# Changing an antibody interface with a DUF1450 protein

The target is a DUF1450 domain-containing protein from Bacillales, possibly a single domain of it.

Target sequence: MSLGLVVVEVCTRNSIATLPLEDLEDEFPEVAVMRTDCLTMCNMCRAVPYVMVGNKRVYAKTMDQCLELAKEAIAEEIKAFWEA

Starting antibody Fv: VH: EVQLVQSGAEVKKPGSSVKVSCKASGYTSTYVATHWVRQAPGQGLEWIGYILTGSGDTKYAQKFQGRVTLTSDKSTSTAYMELSSLRSEDTAVYYCARSNIFRSRFDVWGQGTTVTVSS VL: DIQMTQSPSSLSASVGDRVTITCRASEHVLNKVSWYQQKPGKVPKLLIYNSKKLHEGVPSRFSGSGSGTDFTLTISSLQPEDVATYYCQHLIFLPYTFGQGTRLEIK

Structure prediction before any mutation:
Amino acid sequence: MSLGLVVVEVCTRNSIATLPLEDLEDEFPEVAVMRTDCLTMCNMCRAVPYVMVGNKRVYAKTMDQCLELAKEAIAEEIKAFWEA
Amino acid sequence: EVQLVQSGAEVKKPGSSVKVSCKASGYTSTYVATHWVRQAPGQGLEWIGYILTGSGDTKYAQKFQGRVTLTSDKSTSTAYMELSSLRSEDTAVYYCARSNIFRSRFDVWGQGTTVTVSS
Amino acid sequence: DIQMTQSPSSLSASVGDRVTITCRASEHVLNKVSWYQQKPGKVPKLLIYNSKKLHEGVPSRFSGSGSGTDFTLTISSLQPEDVATYYCQHLIFLPYTFGQGTRLEIK
């Protein structure tokens, strides 16, 4: 299995999972979207839209805000990799 | 097919405000951003800011922070840009443009609104 | 802010010429660059997105290349209707700045 440079983890129980998040793989070829059934009891899983971008937790009040922040986090991670 | 139709030309005095509208027709989506871009006579394109259609969240270029307010009305599919404390250098054509939040591109543009600031 | 610098500022070319316009970002912008065409008195029109992708309905004589900081728009065979000002724009981080433009004329 070949993972992308940046893994975007999506909890299948979170509201953000209803979006076609795999479209991010087309926009950012370095991204792999992984959907998981999260059993972690944290406040974010049920309260707000969120994803994990690498090890960063990305969340917001709305899904469109969360997606915009996720794209920024993805871009930052790809840019940091290229600049290292 | 989305079209963006903007309000008509405005002539304003220095120190006043202007509010430009941008109405989307055709397809409407909660997952788009409406961007505002201006072009002074004979000059290039300058990004002002965006508003997210779903949340109403806004971001502004630092140059306009404090003078610009972006709003939207979901019931009419209309976005608004208000620019206050107008100066002569604010004379420009003001465009609205759209991006899908999954895509990094401005693929639909309004026809532009000429704002002239003169004494 | 990331600055986009276009070169040249203007150029004249003959019908049928290969035309190249460049855009340099002040820092790495991945492939997140769009190119726009603005004909005199008209609104900007998207030509190229993500550095290389041709927008729907754009003639195949237009192409884009580059990644990182250096980007190129190419017109393989200049046509009379290509007289316009061309802009690059990065779309990686806010603010989404444009290049200063390149005015293209026919000799």

All structures and outcomes here are computed predictions, and no binding was measured. Residues are numbered sequentially along each chain, with H: marking the antibody's heavy chain, L: its light chain and no prefix the target.

## Round 1: H:Phe102Trp and L:Asn50Asp

Problem: H:Phe102 in CDR-H3 rests against Pro20, Leu21, Asp23 and Leu67, while L:Asn50 in CDR-L2 hydrogen-bonds to Glu27. What do H:Phe102Trp and L:Asn50Asp do to binding?

Solution: They impair predicted binding, so the starting design remains the parent sequence. The tryptophan misses Leu21, L:Asp50 puts a negative charge beside Glu27, and H:Ser104 loses its side-chain hydrogen bond to that glutamate. Charge repulsion and a poorer ring fit may both contribute.

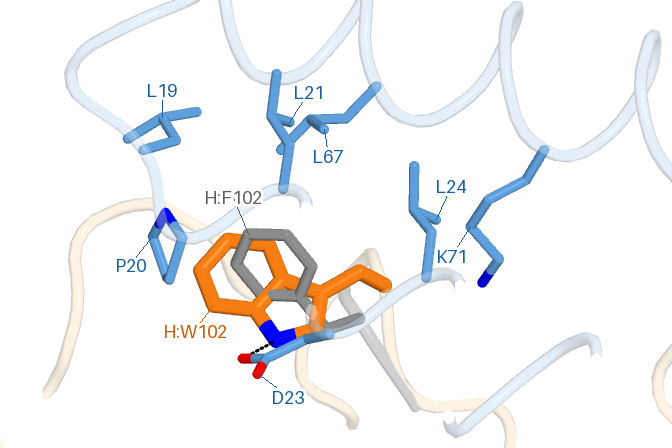
H:Phe102Trp near Pro20, Leu21, Asp23 and Leu67, with the old side chain gray, the new one orange and target residues blue. Throughout, dashed lines are the polar contacts of just the one model drawn; the text counts only contacts that most of the models share.

## Round 2: L:Leu30Val and L:Phe93Tyr

Problem: L:Leu30 in CDR-L1 touches Ala75, Ile78 and Lys79, and L:Phe93 in CDR-L3 touches Ala75, Glu76 and Lys79. How do L:Leu30Val and L:Phe93Tyr affect the interaction?

Solution: They loosen the modelled interaction greatly and are dropped. Valine keeps only Ile78, tyrosine keeps only Ala75, and H:Gly54 loses its backbone hydrogen bond to Asp64. A shorter side chain and a more polar ring apparently cover this target helix less well.

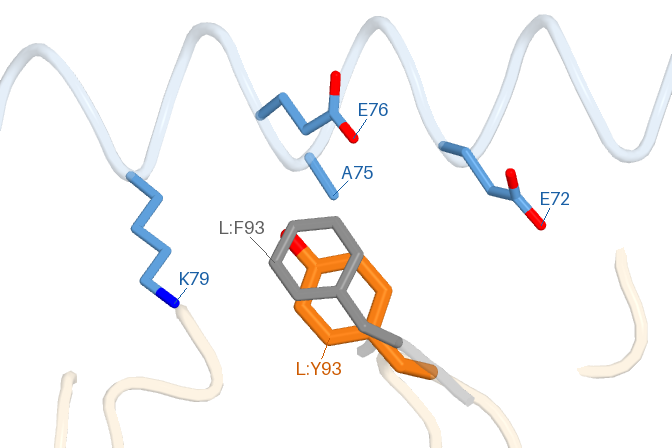
L:Phe93Tyr beside Glu72, Ala75, Glu76 and Lys79.

## Round 3: H:Gly54Ala and H:Ser55Gly

Problem: In CDR-H2, H:Gly54 and H:Ser55 make backbone hydrogen bonds to Asp64. The serine also bonds to it through its hydroxyl and touches Thr62 and Gln65. If we introduce H:Gly54Ala and H:Ser55Gly, should the binder improve?

Solution: Yes, a large improvement is expected, and this becomes the parent sequence. Both backbone bonds survive, although the serine's other contacts go, H:Tyr31 leaves Met63 and L:Phe93 leaves Lys79. These losses do not explain the gain. Glycine allows unusual backbone angles, so moving it along the loop may ease the turn beside Asp64.

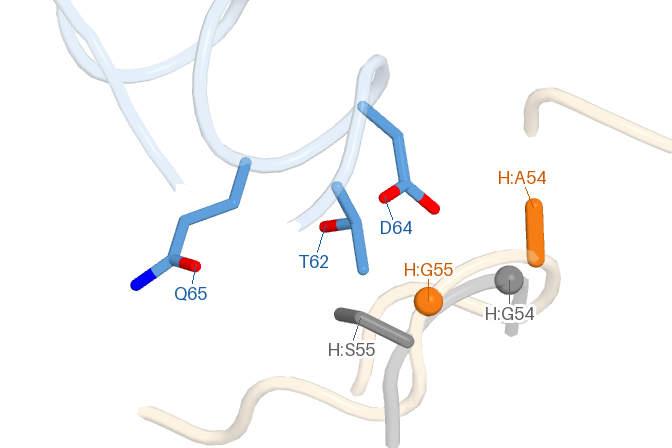
H:Gly54Ala and H:Ser55Gly with Thr62, Asp64 and Gln65.

## Round 4: H:Leu52Ile and H:Ile101Lys

Problem: H:Leu52 in CDR-H2 lies against Asp64, Gln65 and Glu68. H:Ile101 in CDR-H3 touches Asp64 and Leu67 and makes a backbone hydrogen bond to Lys71. What happens to binding with H:Leu52Ile and H:Ile101Lys?

Solution: Predicted binding is severely impaired, and the parent sequence stays. No reliable arrangement of the complex emerges. Lysine might bring an unwelcome charge near Leu67 and Lys71, and isoleucine's branch next to the backbone might crowd CDR-H2.

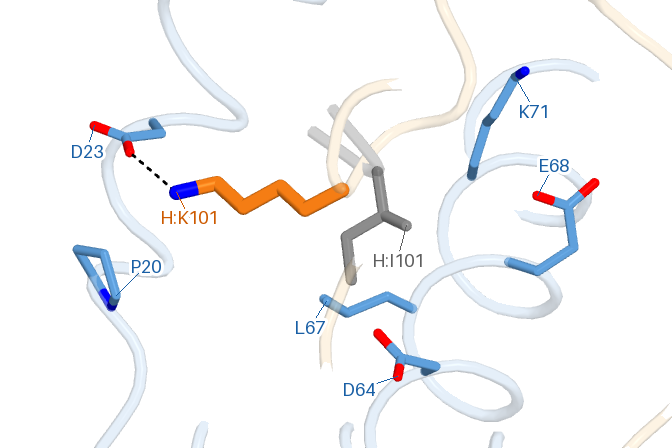
H:Ile101Lys among Asp64, Leu67, Glu68 and Lys71.

## Round 5: H:Phe102Val, L:Ile92Val and L:Phe93Leu

Problem: H:Phe102 now contacts Pro20, Leu21, Asp23, Leu24 and Leu67. In CDR-L3, L:Ile92 touches Ala75, and L:Phe93 touches Glu72, Ala75 and Glu76. What do H:Phe102Val, L:Ile92Val and L:Phe93Leu do to the interaction?

Solution: They are predicted to loosen it sharply and are discarded. The antibody's placement is too uncertain to assign contacts. All three side chains stay hydrophobic but shrink, which suggests that shape matters as well as nonpolar character.

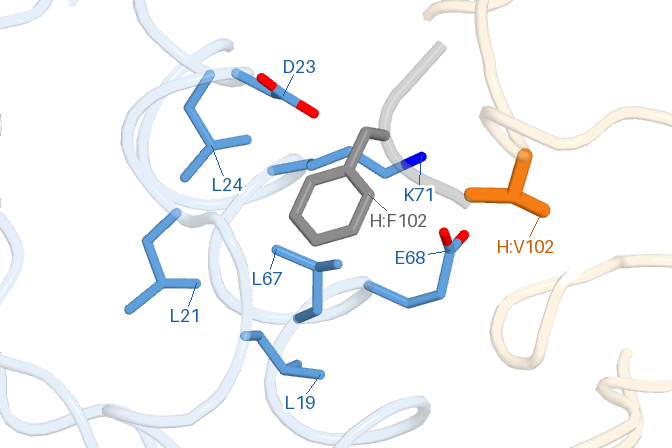
H:Phe102Val, overlaid on the parent's pose, near Leu21, Leu24 and Leu67.

## Round 6: H:Ala54Leu and L:Phe93Thr

Problem: H:Ala54 holds Asp64 through its backbone, and L:Phe93 covers Glu72, Ala75 and Glu76. Should we expect improvement from H:Ala54Leu and L:Phe93Thr?

Solution: No, expect a steep decline; neither change is kept. There is no trustworthy structure to separate their effects, though a small, polar threonine could well be a poor substitute for a ring lying over Ala75.

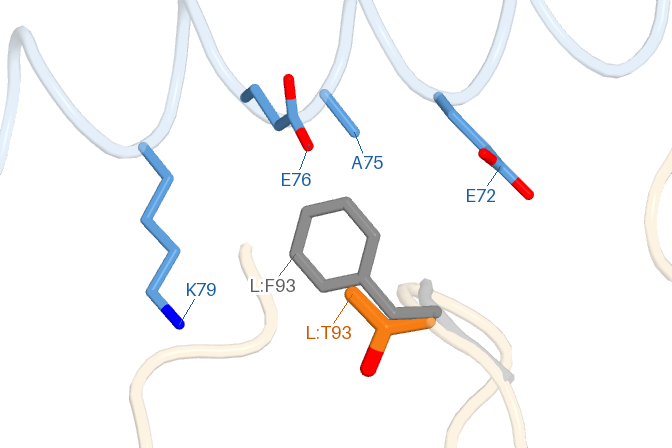
L:Phe93Thr, placed on the parent's pose, with Glu72, Ala75 and Glu76.

## Round 7: H:Gly55Val, H:Asp57Gly and L:Phe93Trp

Problem: In CDR-H2, the H:Gly55 backbone bonds to Asp64, and H:Asp57 touches and hydrogen-bonds to Gln65. L:Phe93 sits over Ala75 and its neighbours. How do H:Gly55Val, H:Asp57Gly and L:Phe93Trp affect binding?

Solution: They badly impair computed binding and are set aside. The binding geometry is unresolved. Valine may strain the turn, glycine offers Gln65 no side chain, and tryptophan may be too bulky for its site.

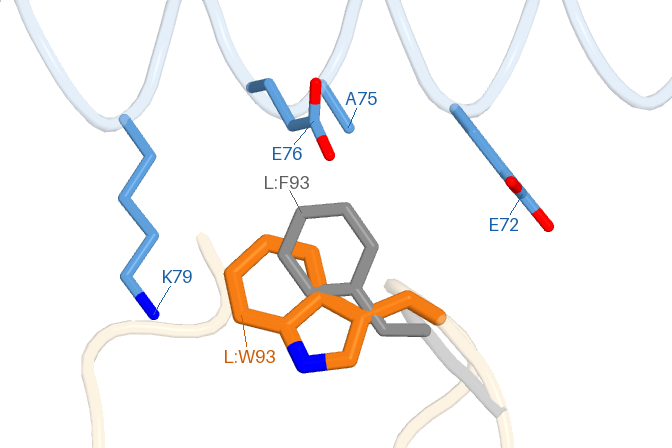
L:Phe93Trp, superimposed on the parent's pose, near Ala75, Glu76 and Lys79.

## Round 8: H:Tyr50Phe, H:Ile101Pro and L:His28Arg

Problem: H:Tyr50 in CDR-H2 hydrogen-bonds to Glu68, H:Ile101 meets Asp64, Leu67 and Lys71, and L:His28 in CDR-L1 rests on Lys79 and Trp82. What becomes of the interaction with H:Tyr50Phe, H:Ile101Pro and L:His28Arg?

Solution: It loosens greatly in the prediction, so the parent sequence stands. No dependable contacts can be read. Phenylalanine lacks the hydroxyl that bonds to Glu68, proline could distort CDR-H3, and arginine could repel Lys79.

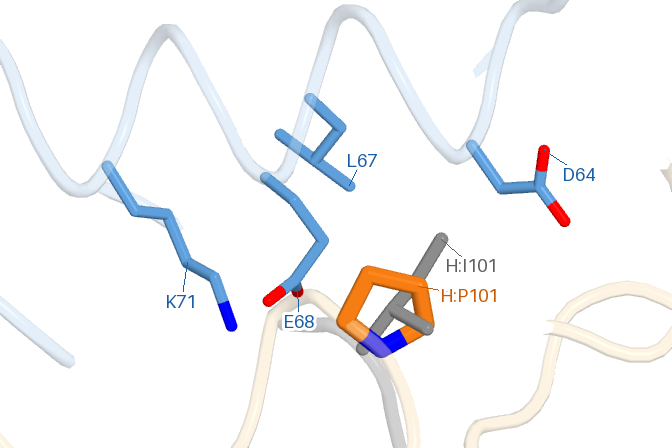
H:Ile101Pro, overlaid on the parent's pose, with Asp64, Leu67 and Lys71.

## Round 9: H:Ala54Val, L:Leu94Ile and L:Tyr96Pro

Problem: The H:Ala54 backbone bonds to Asp64. In CDR-L3, L:Leu94 only grazes Glu72, as L:Tyr96 does Glu68. Would H:Ala54Val, L:Leu94Ile and L:Tyr96Pro improve the binder?

Solution: No, a large decline is expected, and the changes are dropped. The complex is poorly defined, and the faint light-chain contacts explain little. One possibility is that proline reshapes the loop carrying L:Ile92 and L:Phe93.

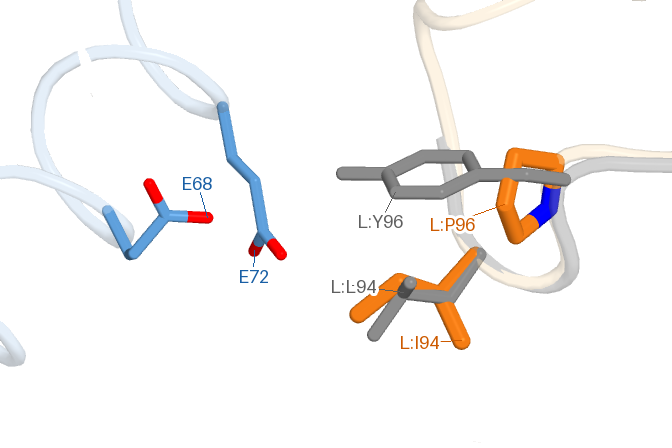
L:Leu94Ile and L:Tyr96Pro, placed on the parent's pose, beside Glu68 and Glu72.

## Round 10: H:Gly55Asn, H:Phe102Thr and L:Phe93Met

Problem: H:Gly55 bonds to Asp64, H:Phe102 covers the patch around Leu21, Leu24 and Leu67, and L:Phe93 lies over Ala75. What do H:Gly55Asn, H:Phe102Thr and L:Phe93Met do to binding?

Solution: They strongly impair predicted binding and are not retained. The antibody finds no convincing position. Removing both aromatic rings plausibly weakens packing in two regions at once, with polar threonine a doubtful partner for the target's leucines.

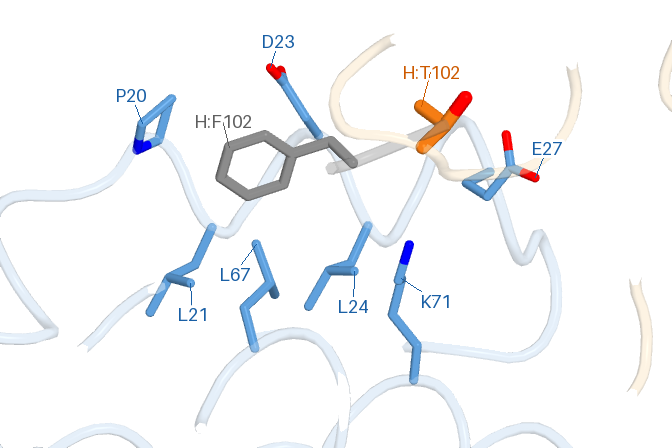
H:Phe102Thr, superimposed on the parent's pose, near Pro20, Leu21, Leu24 and Leu67.

## Round 11: H:Asp57Thr, L:Asn50Ala and L:Phe93Met

Problem: H:Asp57 hydrogen-bonds to Gln65 and L:Asn50 to Glu27, while L:Phe93 touches Glu72, Ala75 and Glu76. How does the interaction respond to H:Asp57Thr, L:Asn50Ala and L:Phe93Met?

Solution: The modelled interaction is much looser, and the parent sequence is kept. The new contacts are uncertain, but alanine cannot supply asparagine's hydrogen bond, and flexible methionine may cover the helix less well than a flat ring.

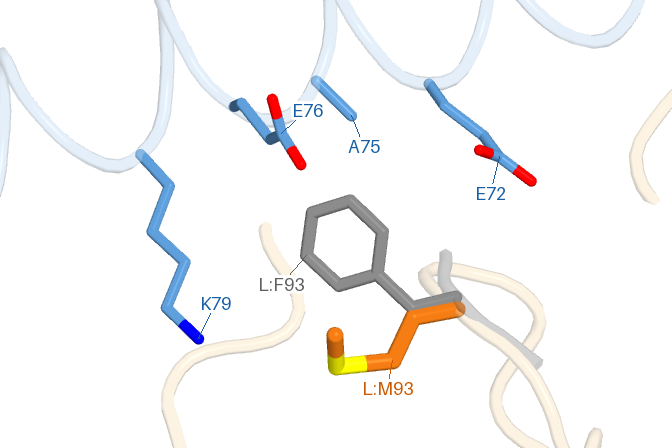
L:Phe93Met, overlaid on the parent's pose, with Glu72, Ala75 and Glu76.

## Round 12: H:Leu52His, H:Ser104Gln and L:Phe93Leu

Problem: H:Leu52 touches Asp64, Gln65 and Glu68, and L:Phe93 touches Glu72, Ala75 and Glu76. H:Ser104 in CDR-H3 holds Glu27 by both backbone and hydroxyl. Should H:Leu52His, H:Ser104Gln and L:Phe93Leu bring an improvement?

Solution: No, expect a decline; the parent sequence stays. Histidine hydrogen-bonds to Asp64 and Glu68, H:Arg103 gains a salt bridge to Asp26, and H:Tyr31 and H:Tyr50 settle against Pro20 and Glu68 respectively. However, glutamine only brushes Glu27, Phe28 and Lys71, and L:Leu93 retains just Glu72. H:Ala54 loses its bond to Asp64, H:Ile101 its packing there, and L:Glu27 its salt bridge to Lys79. The new contacts apparently fail to repay these losses.

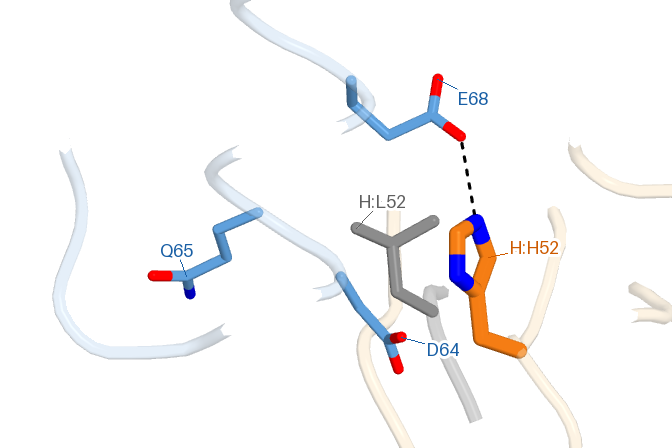
H:Leu52His beside Asp64, Gln65 and Glu68.

## Round 13: H:Ile101Thr, H:Phe102Trp and H:Ser104Leu

Problem: H:Ile101 and H:Phe102 share the surface around Leu67, and H:Ser104 hydrogen-bonds to Glu27. What is the effect of H:Ile101Thr, H:Phe102Trp and H:Ser104Leu on binding?

Solution: Computed binding is heavily impaired, and none is carried forward. With no reliable complex, the cause is conjecture: leucine has no hydroxyl for Glu27, threonine offers less nonpolar surface, and tryptophan may fit awkwardly.

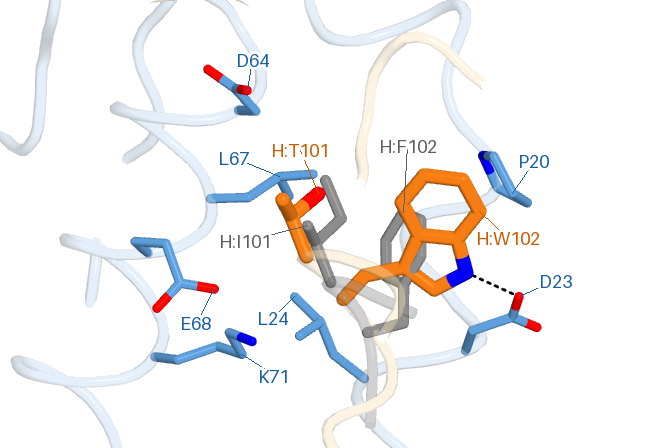
H:Ile101Thr and H:Phe102Trp near Pro20, Leu24, Asp64 and Leu67.

## Round 14: H:Tyr31Leu, L:Leu30Ile and L:Leu94Val

Problem: H:Tyr31 in CDR-H1 leans on Leu19 and Asp64, L:Leu30 touches Ala75, Ile78 and Lys79, and L:Leu94 skims Glu72. What do H:Tyr31Leu, L:Leu30Ile and L:Leu94Val do to the interaction?

Solution: They loosen the predicted interaction greatly and are dropped. H:Leu31 hardly reaches Leu19, L:Ile30 loses Lys79, L:Val94 only grazes Glu68, and H:Asp57 loses its hydrogen bond to Gln65. Several small packing losses probably add up.

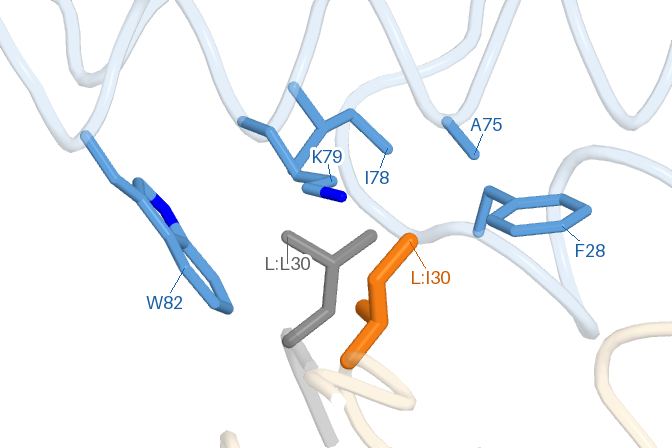
L:Leu30Ile among Phe28, Ala75, Ile78, Lys79 and Trp82.

## Round 15: H:Tyr31Glu, H:Gly55Arg and L:Asn50Arg

Problem: H:Tyr31 touches Leu19 and Asp64, H:Gly55 bonds to Asp64, and L:Asn50 bonds to Glu27. How does binding fare with H:Tyr31Glu, H:Gly55Arg and L:Asn50Arg?

Solution: It is predicted to suffer severely, so the parent sequence remains. The docking is uncertain. Glutamate may suit neither nonpolar Leu19 nor acidic Asp64, and the arginines, despite acidic partners nearby, may not fit where smaller residues do.

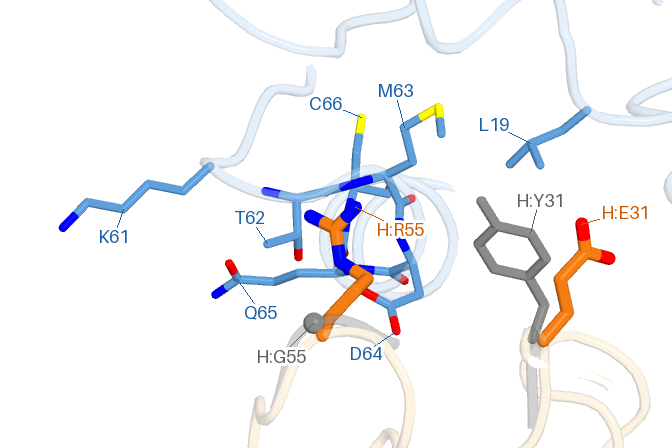
H:Tyr31Glu and H:Gly55Arg, placed on the parent's pose, near Leu19, Met63, Asp64 and Gln65.

## Round 16: H:Leu52Met and H:Ser104Asp

Problem: H:Leu52 lies against Asp64, Gln65 and Glu68, and H:Ser104 hydrogen-bonds to Glu27. What do H:Leu52Met and H:Ser104Asp do to binding?

Solution: They greatly impair modelled binding and are discarded. No clear binding mode appears. Repulsion between the new aspartate and Glu27 is a reasonable guess, though methionine's share cannot be separated out.

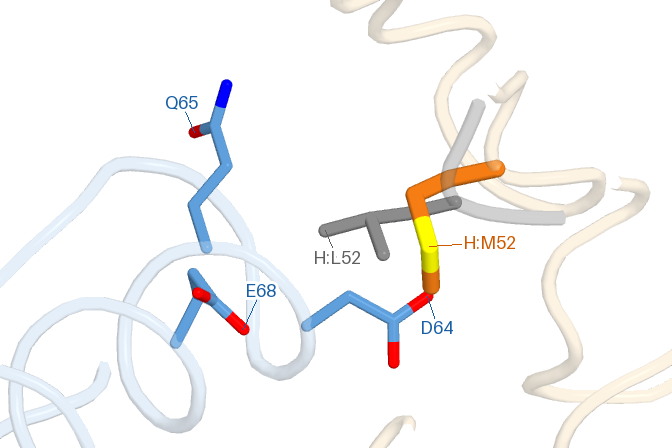
H:Leu52Met with Asp64, Gln65 and Glu68.

## Round 17: H:Ala54Glu, H:Ser99Arg and H:Arg105Tyr

Problem: The H:Ala54 backbone bonds to Asp64. In CDR-H3, H:Ser99 has no lasting contact with the target, and H:Arg105 just brushes Glu27. How do H:Ala54Glu, H:Ser99Arg and H:Arg105Tyr affect the interaction?

Solution: They tighten the predicted interaction, and all three enter the parent sequence. H:Arg99 forms a salt bridge with Glu68, although it lies near the positive Lys71. H:Glu54 keeps the backbone bond and rests against Asp64, while H:Tyr105 makes no consistent contact.

Elsewhere, H:Tyr31 regains Met63, H:Tyr50 packs against Glu68, and H:Arg103 hydrogen-bonds to the Asp23 backbone. H:Leu52 stops packing against Glu68, as does L:Lys32 against Glu27. A salt bridge from a previously unused position is a plausible source of the gain, but no change is tested alone.

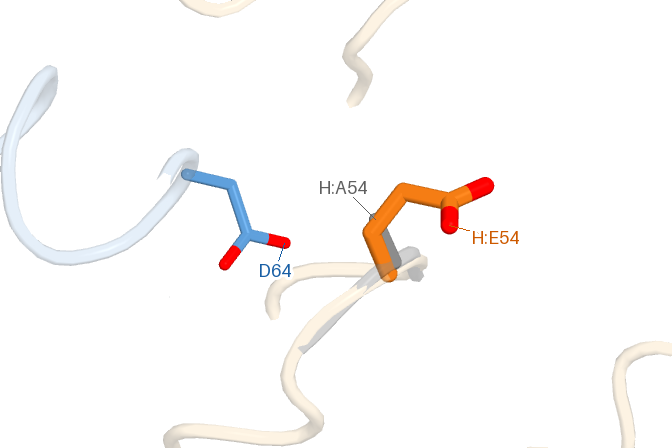
H:Ala54Glu beside Asp64.

## Round 18: H:Tyr50Ile, H:Asp57Ala and L:Leu30Tyr

Problem: H:Tyr50 touches and hydrogen-bonds to Glu68, H:Asp57 touches Gln65, and L:Leu30 meets Ala75, Ile78 and Lys79. If we introduce H:Tyr50Ile, H:Asp57Ala and L:Leu30Tyr, should the binder improve?

Solution: No, expect a large decline; the parent sequence is retained. The complex cannot be placed with confidence. Isoleucine lacks the hydroxyl for Glu68, alanine offers Gln65 less surface, and tyrosine may crowd the helix.

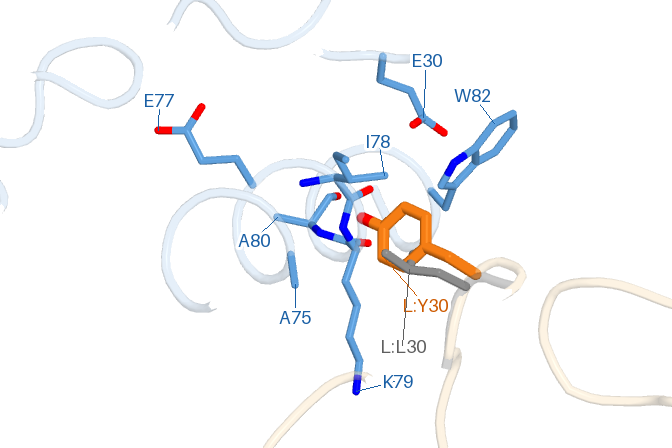
L:Leu30Tyr, overlaid on the parent's pose, near Ala75, Ile78, Lys79 and Trp82.

## The resulting design

The best design comes from round 17 and differs from the start by H:Gly54Glu, H:Ser55Gly, H:Ser99Arg and H:Arg105Tyr. It is predicted to be far better than the starting antibody, with a confidently modelled interface.

Final sequence: VH: EVQLVQSGAEVKKPGSSVKVSCKASGYTSTYVATHWVRQAPGQGLEWIGYILTEGGDTKYAQKFQGRVTLTSDKSTSTAYMELSSLRSEDTAVYYCARRNIFRSYFDVWGQGTTVTVSS VL: DIQMTQSPSSLSASVGDRVTITCRASEHVLNKVSWYQQKPGKVPKLLIYNSKKLHEGVPSRFSGSGSGTDFTLTISSLQPEDVATYYCQHLIFLPYTFGQGTRLEIK

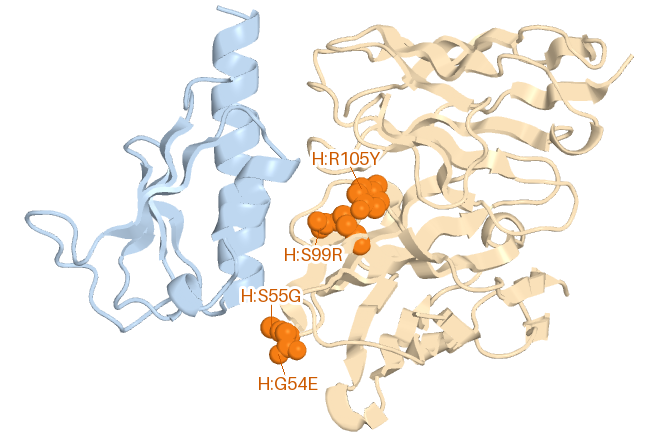
The whole final complex, with the target pale blue, the binder pale orange and side chains that differ from the start as orange spheres.

## What does this target want from a binder?

The predictions favor closely fitted nonpolar side chains in two regions. H:Ile101 and H:Phe102 together cover the surface around Leu21, Leu24 and Leu67, with H:Tyr31 alongside on Leu19 and Met63. L:His28, L:Leu30, L:Ile92 and L:Phe93 line the helix from Ala75 to Glu83.

Around these, they favor well-placed polar partners. Asp64 takes backbone hydrogen bonds from H:Glu54 and H:Gly55, and Glu68 pairs with the H:Tyr50 hydroxyl and the positive H:Arg99. The target's Glu27 is held by the small donors H:Ser104 and L:Asn50 along with L:Lys32, while Lys79 pairs with the acidic L:Glu27.

The predictions disfavor designs that add acidic side chains facing the target's Glu27, replace either interface phenylalanine, reshape L:Leu30 or H:Leu52, or put new prolines in the CDR3 loops. Because every round combines changes, these are patterns and not verdicts on single residues. The favored designs leave the main hydrophobic side chains in place, adjusting the CDR-H2 turn and CDR-H3 positions that previously made little contact.